# Fitting a Nanobody to the Loops of a HAD Family Hydrolase

How does a binder grip a site made mostly of loops, where greasy side chains lie beside exposed backbone and charged groups? It has to cover the nonpolar surface without leaving polar atoms buried and unpaired. Here a 112-residue nanobody faces that problem on a HAD family hydrolase from a Planctomycetota bacterium.

Target sequence: MAGGKPAFVALDWNGTVVPFFGLEPYLGALEIVADWRSQDLLVFVVSRAGQKTIERDVERTGLLNDGVFGCADKGPILQDLCARYGDGILLGDHPTDLRAACTAGIPFLQAGLEGQPRLSEADGYYREWGEVQLLVEALWGSTP

Starting nanobody: EVQLVESGGGLVQAGGSLRLSCVASGITYDVYPQAWYRQPPGNERDWVATIYKDQGGLADSVKGRFTVSRDNAKNTLYLQMNSLEPEDTATYYCWDMRLEIWGQGTLVTVSS

Modelled complex:
Amino acid sequence: MAGGKPAFVALDWNGTVVPFFGLEPYLGALEIVADWRSQDLLVFVVSRAGQKTIERDVERTGLLNDGVFGCADKGPILQDLCARYGDGILLGDHPTDLRAACTAGIPFLQAGLEGQPRLSEADGYYREWGEVQLLVEALWGSTP
Amino acid sequence: EVQLVESGGGLVQAGGSLRLSCVASGITYDVYPQAWYRQPPGNERDWVATIYKDQGGLADSVKGRFTVSRDNAKNTLYLQMNSLEPEDTATYYCWDMRLEIWGQGTLVTVSS
Repeated sequence: MAGGKPAFVALDWNGTVVPFFGLEPYLGALEIVADWRSQDLLVFVVSRAGQKTIERDVERTGLLNDGVFGCADKGPILQDLCARYGDGILLGDHPTDLRAACTAGIPFLQAGLEGQPRLSEADGYYREWGEVQLLVEALWGSTP
Repeated sequence: EVQLVESGGGLVQAGGSLRLSCVASGITYDVYPQAWYRQPPGNERDWVATIYKDQGGLADSVKGRFTVSRDNAKNTLYLQMNSLEPEDTATYYCWDMRLEIWGQGTLVTVSS
């Protein structure tokens, strides 16, 4: 990602915002996302779940967002978001998220909230939401 | 080798109850979320219930009728289904987030 503030953050759901459908969000997730949106950073949820399932679970949590996408392949969705809005960042916990971010040409910050093993290709790794803002800011300042 | 085995399905009349079990072999449950899904005939697999540590969650369509629970000593996940309706007819699957595997499923048929 080129230097400067990204236009959006894309969020995986299970293992990233909540442990799994129906459960409480991770500590800090809702607050940090609300803060990002108050600073004009767009926030999208991109999940491999069916559209109705992810829409209902996002609504249940009250997570503020600019769009929710249930899709089998996240790569094309992320590419579309980049084409519409500019550069973005993906937060997720799984190797398929890393692959989708690579397809879209955006950084991937890996959630290790459930002790997921760190992927060496991830651009960052966090074990609690309280760490995430510094990682995102570091990517903003990363200009080759 | 690791397997998830569902059981307890069958034919039941509307208003009846069933208790489904999911037994894991070759692993210790408890670290990751575990879930029940169901696949009605001719439809996609839908999330039904989640259990994780001391938290549980249920899909809106089954709240008040279904309960999810776990017995760690038996390494078994349960789904208690009460007040069954014909729309609950489906193959029920358990799923474990760490393993990312499905069981073979257990068929529940609710007759009117």

Every structure and outcome here is a computed prediction, and no affinity has been measured. Residues are numbered sequentially along each chain, without an antibody numbering scheme.

At the outset, nanobody residues P33, A35, Y37, T50 and W95 surround the target's F20, while W47 lies against target F21 and G22. Each round makes two mutations in the parent sequence, the best nanobody so far, and is judged against it. They carry forward only if predicted binding improves.

## CDR2 and its neighbors along the target loop

What happens with T50S and Q55I? In CDR2, T50 touches target F20 and L23 and hydrogen-bonds to the F21 backbone, while Q55 touches target L23 and E24 and bonds to the E24 backbone. The variant is expected to be a weaker binder. S50 keeps threonine's contacts, but I55 only grazes L23. Isoleucine's side chain cannot hydrogen-bond, a likely cost that newly gained contact between nanobody Y32 and target E114 does not repay.

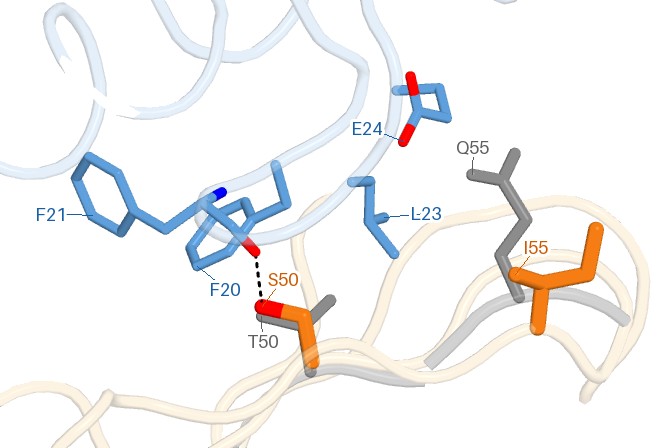
T50S and Q55I near target F20, F21, L23 and E24, with old side chains gray, new ones orange and target residues blue. Each close-up shows one of several predicted models, with close polar atoms joined by dashes; the text counts only contacts that most of the models share.

How about G56I with R98K, where G56 skims target G22 and L23 and R98, in CDR3, has no lasting contact? This pair is expected to make a stronger binder, and it becomes the parent sequence. I56 still only skims the same residues and K98 stays clear, so the contacts explain neither the gain nor which mutation supplies it.

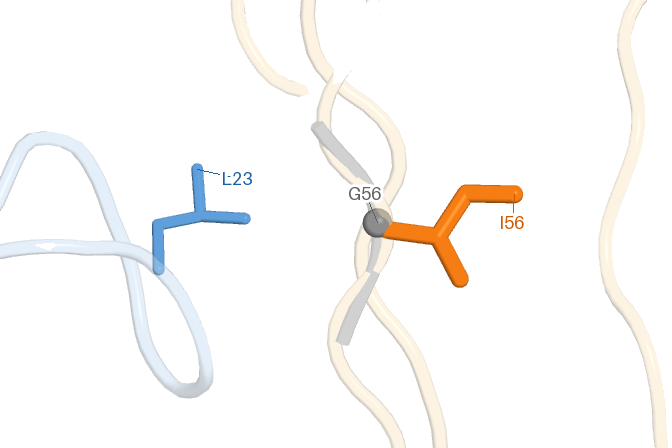
G56I beside target L23.

Do Y32P and I56V matter, given that Y32 in CDR1 brushes target E114 and I56 brushes target G22 and L23? Expected binding is about the same. P32 loses touch with the target, and V56 keeps the light contacts. Both positions appear peripheral.

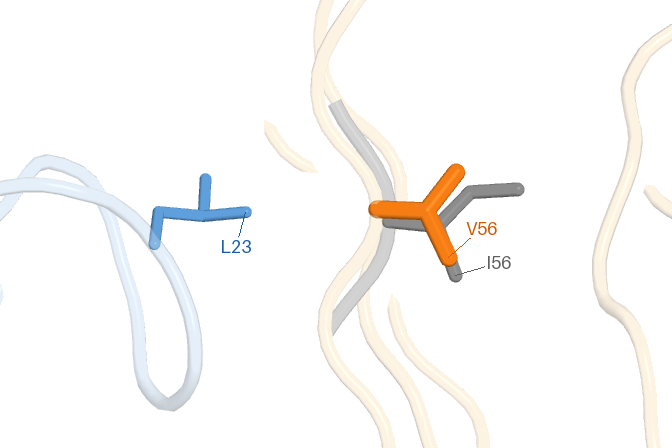
I56V beside target L23.

## Around the target's phenylalanine and histidine

P33 rests against target P19 and F20, and A35 against F20, so what do P33M and A35W do? A much weaker binder is expected, and no reliable complex is predicted. Tryptophan may fill the space that the F20 ring needs, though methionine could share the blame.

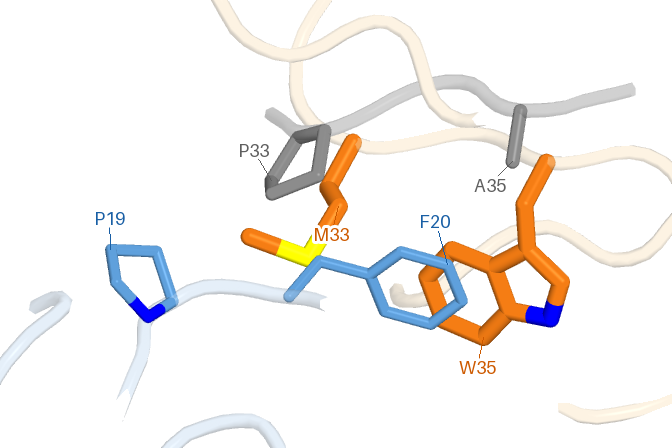
P33M and A35W near target P19 and F20.

What if T50S, at the threonine bonded to the target's F21 backbone, comes with G57A, at a glycine grazing target G22 and L23? This variant is expected to be a far weaker binder. S50 again keeps its contacts, A57 presses against G22, and nanobody Q55 shifts from target L23 toward E24. Even a methyl group at 57 may displace the loop, but serine's share is unknown.

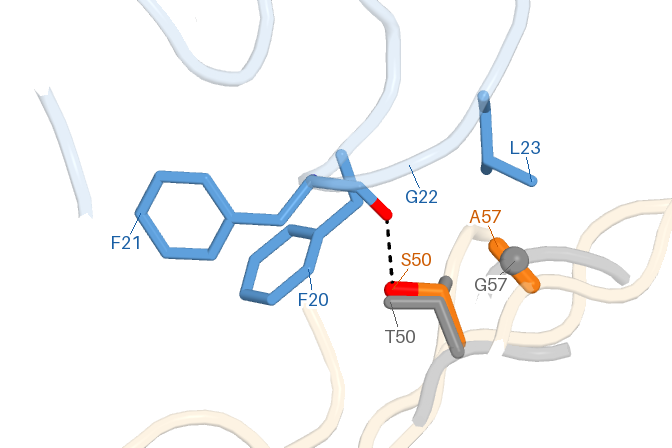
T50S and G57A near target F20, F21, G22 and L23.

P33 meets target P19 and F20, and E100 in CDR3 touches and hydrogen-bonds to target H94. How do P33I and E100R fare? They are expected to give a much weaker binder. I33 keeps both contacts and nanobody M97 settles against F20, but R100 touches H94 without bonding to it. Swapping an acceptor for a positively charged donor plausibly spoils that pairing.

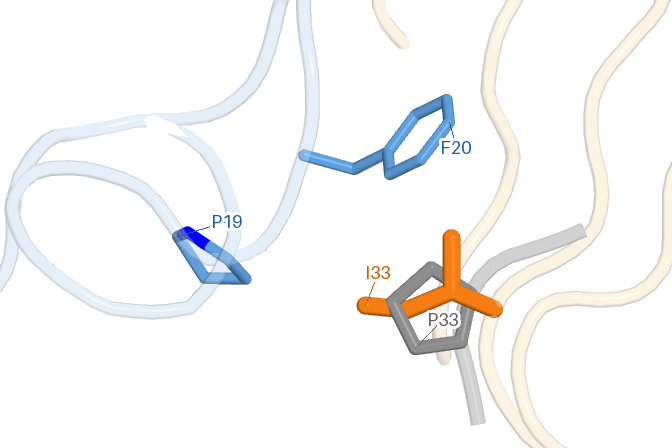
P33I against target P19 and F20.

Where do Q55R and E100F lead, when Q55 touches target L23 and bonds to the E24 backbone, and E100 bonds to target H94? Again the expectation is a far weaker binder. R55 only brushes L23, and F100 only brushes target R48 and H94. Both hydrogen bonds are gone, and either loss could matter.

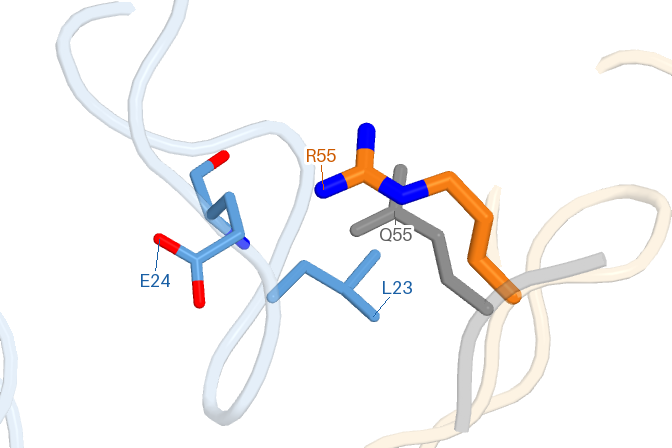
Q55R near target L23 and E24.

Y52 lies against target P19, L23 and E114, and hydrogen-bonds to E114. What follows from Y52W together with E100A, at the partner of target H94? The result is expected to be a much weaker binder. W52 keeps the packing without the bond, and A100 no longer reaches the target. Every replacement of E100 has accompanied a large drop, which suggests that its bond is valuable.

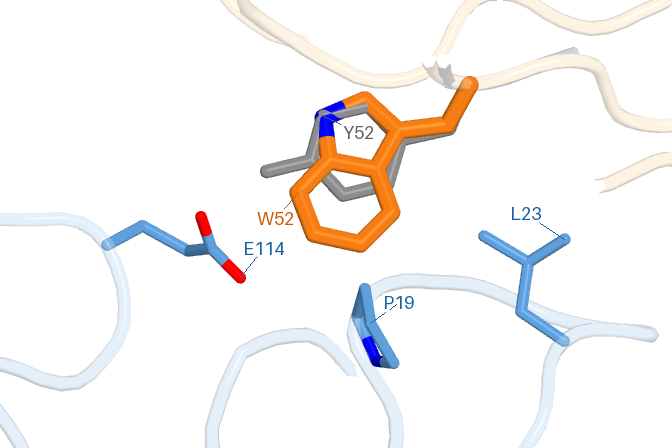
Y52W among target P19, L23 and E114.

What comes of P33I with M97D? P33 contacts target P19 and F20, while M97 in CDR3 lightly touches target G15, P19, F20 and D93. This variant is expected to be a stronger binder and takes over as the parent sequence. I33 preserves proline's contacts, and D97 sits against F20. A branched nonpolar side chain suits those rings, and a shorter residue at 97 may fit more neatly, but neither mutation is tested alone. The earlier drop with P33I now points to E100R.

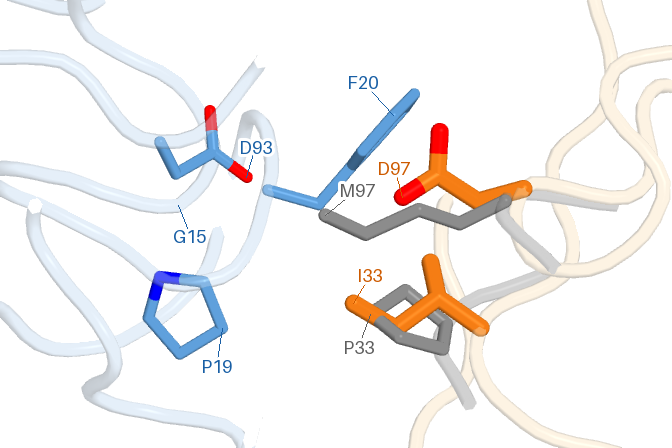
P33I and M97D near target G15, P19, F20 and D93.

## The CDR2 face, from leucine to glutamate

Y32 now rests on target E114, while Y52 bonds to E114 and touches target P19 and L23. What is the effect of Y32P and Y52H? The variant is expected to bind about as well as the parent sequence, which stays. P32 loses contact, but H52 keeps the bond and touches P19 and L23, apparently standing in for tyrosine. Framework residue D46 loses a hydrogen bond to target T53 and a salt bridge to target R56, with no evident net cost.

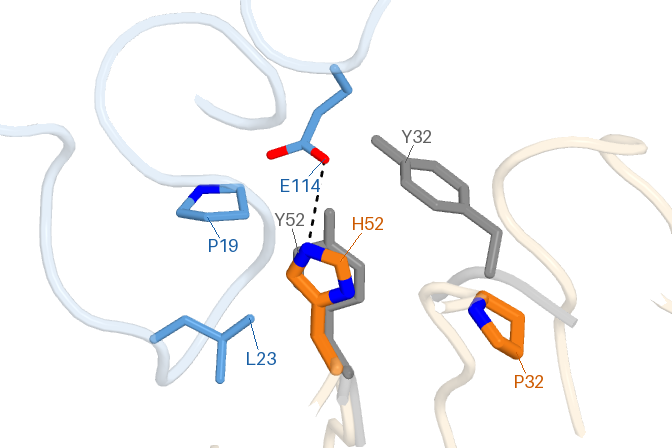
Y52H and Y32P near target P19, L23 and E114.

And Y52A with G57E, replacing the ring that spans target P19, L23 and E114 and the glycine that skims target G22 and L23? Expect a far weaker binder. A52 just grazes L23, and E57 presses on G22. Framework E44 and W47 gain contacts with target G50, Q51 and T53, hinting at a shifted fit. Lost packing at 52 and crowding at 57 are both plausible causes.

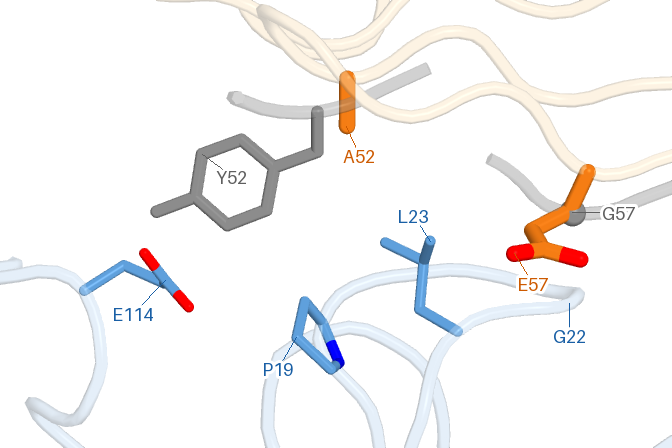
Y52A and G57E near target P19, G22, L23 and E114.

T50 bonds to the target's F21 backbone and Y52 to target E114, and both touch target L23. What do T50M and Y52K bring? They are expected to make a much weaker binder, with no trustworthy binding position. Methionine adds length and lacks the hydroxyl, which may disrupt the close fit, although lysine's part cannot be separated.

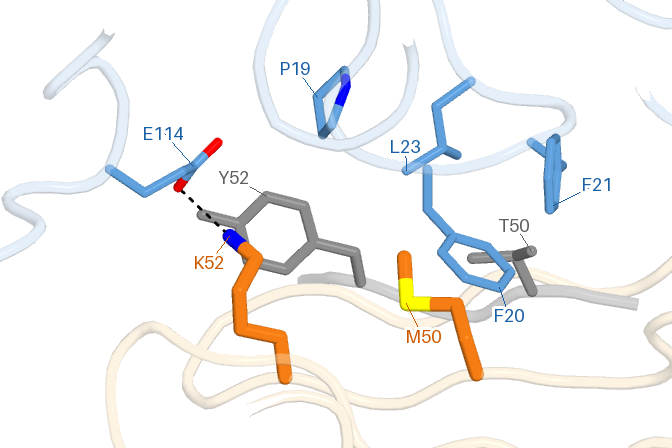
T50M and Y52K near target P19, F20, F21, L23 and E114.

How does the nanobody respond to Y52N, at the tyrosine bonded to target E114, plus I56V, at the light contact with target G22 and L23? It is expected to be neither a stronger nor a weaker binder. N52 touches only L23, V56 still skims the loop, and nanobody Q55 gains contact with target E24. So neither the ring at 52 nor its bond seems essential.

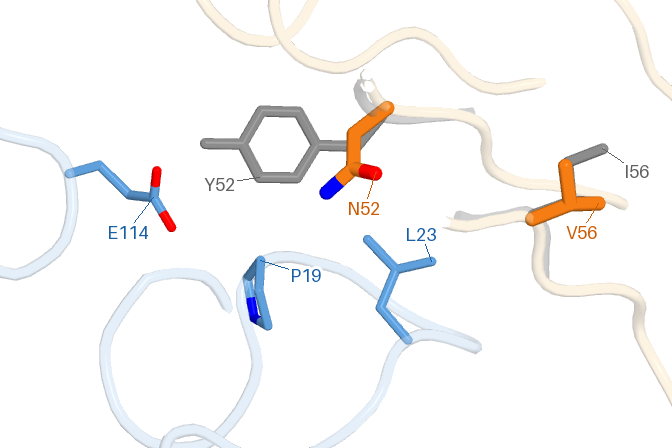
Y52N and I56V near target P19, L23 and E114.

Q55 bonds to the target's E24 backbone, and G57 grazes target G22 and L23. What if both become charged, through Q55E and G57R? A far weaker binder is expected, and the model finds no convincing arrangement. Glutamate loses glutamine's hydrogen-bond donor and puts negative charge near E24, while arginine may crowd G22.

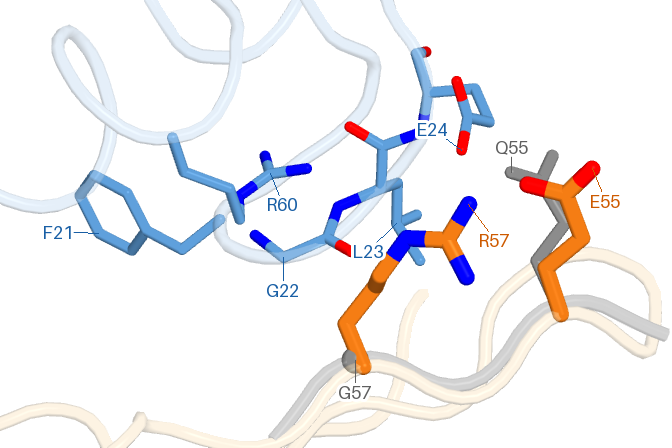
G57R and Q55E, laid onto the parent sequence's pose, near target F21, G22, L23, E24 and R60.

What about exchanging side chains for different aromatics with Q55W and W95Y, where Q55 meets target L23 and E24 and W95 in CDR3 flanks target F20? This too is expected to be a much weaker binder, without a dependable pose. Tryptophan may be too bulky at 55, and tyrosine may cover F20 less well.

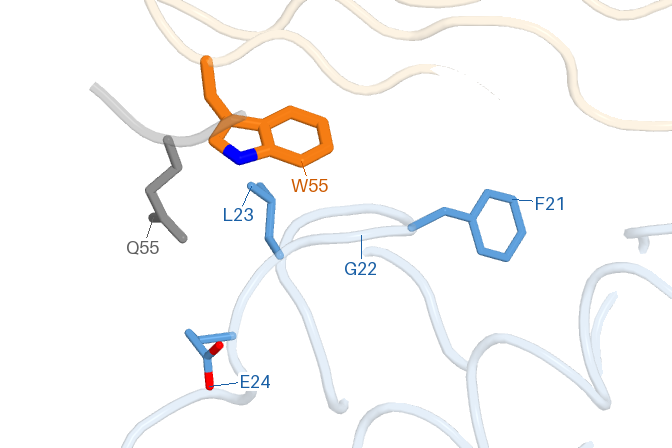
Q55W near target F21, G22, L23 and E24.

T50 and Q55 bond to the target backbone at F21 and E24, respectively. How do the polar replacements T50N and Q55Y compare? They are expected to yield a far weaker binder, and the pose is unresolved. Backbone bonds depend on distance and angle, so a polar group with a different reach probably cannot simply substitute.

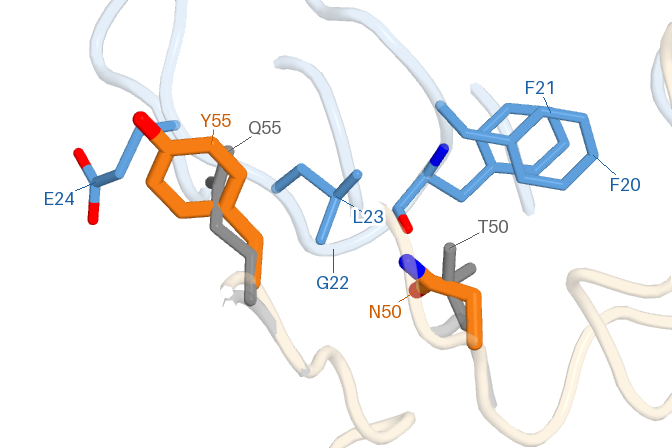
T50N and Q55Y, laid onto the parent sequence's pose, near target F20, F21, G22, L23 and E24.

What happens when T50L and I56Y add bulk, at the threonine tucked against target F20, F21 and L23 and the isoleucine skimming target G22 and L23? The expectation is a much weaker binder, again with no credible complex. Leucine cannot supply the hydroxyl's bond, which fits the other large replacements at 50, but tyrosine may also interfere.

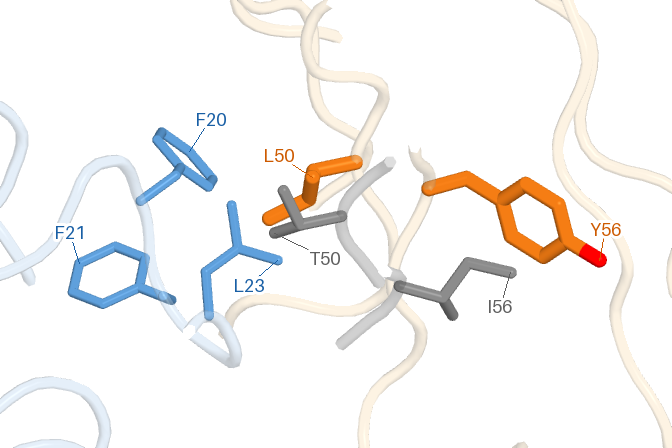
T50L and I56Y near target F20, F21 and L23.

## The two sides of the loop

Y52 touches target P19, L23 and E114, and D97 rests against target F20. What do Y52H and D97T do together? This variant is expected to be a weaker binder. T97 still meets F20, but H52 now touches only L23 and makes no bond to E114. Since histidine was tolerated alongside Y32P, suspicion falls on D97T or on the combination.

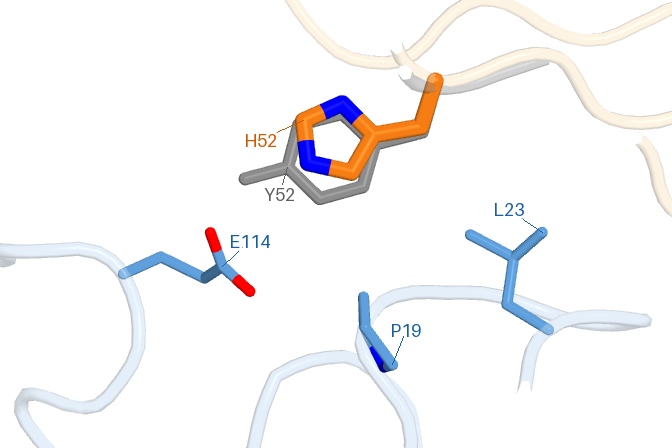
Y52H near target P19, L23 and E114.

## The whole interface

The best nanobody carries P33I, G56I, M97D and R98K. It is expected to be a stronger binder than the starting one, and its interface is predicted with confidence.

Final nanobody: EVQLVESGGGLVQAGGSLRLSCVASGITYDVYIQAWYRQPPGNERDWVATIYKDQIGLADSVKGRFTVSRDNAKNTLYLQMNSLEPEDTATYYCWDDKLEIWGQGTLVTVSS

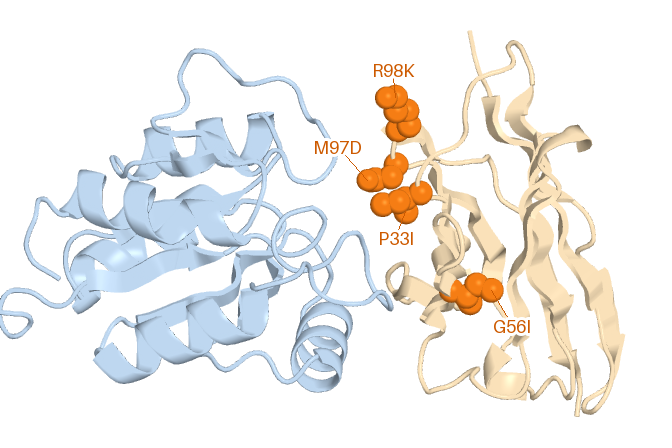
The final complex, with the target pale blue, the nanobody pale orange and side chains that differ from the start as orange spheres.

What, then, does this target want? The predictions favor a snug pocket around its F20, built from nanobody I33, a small A35, aromatic Y37 and W95, and D97, with W47 covering target F21 and G22. They also favor three well-placed polar side chains on the nanobody: T50 for the target's F21 backbone, Q55 for its E24 backbone and E100 for its H94.

There is more freedom at nanobody position 32, at 56, where isoleucine or valine serves, and at 52, where tyrosine, histidine or asparagine can maintain contact with target L23. Because mutations come in pairs, single-residue preferences remain inferences. With that caution, the predictions argue against bulk at 35 or 50, any side chain at 57, and replacements that give up the hydrogen bonds at 50, 55 or 100.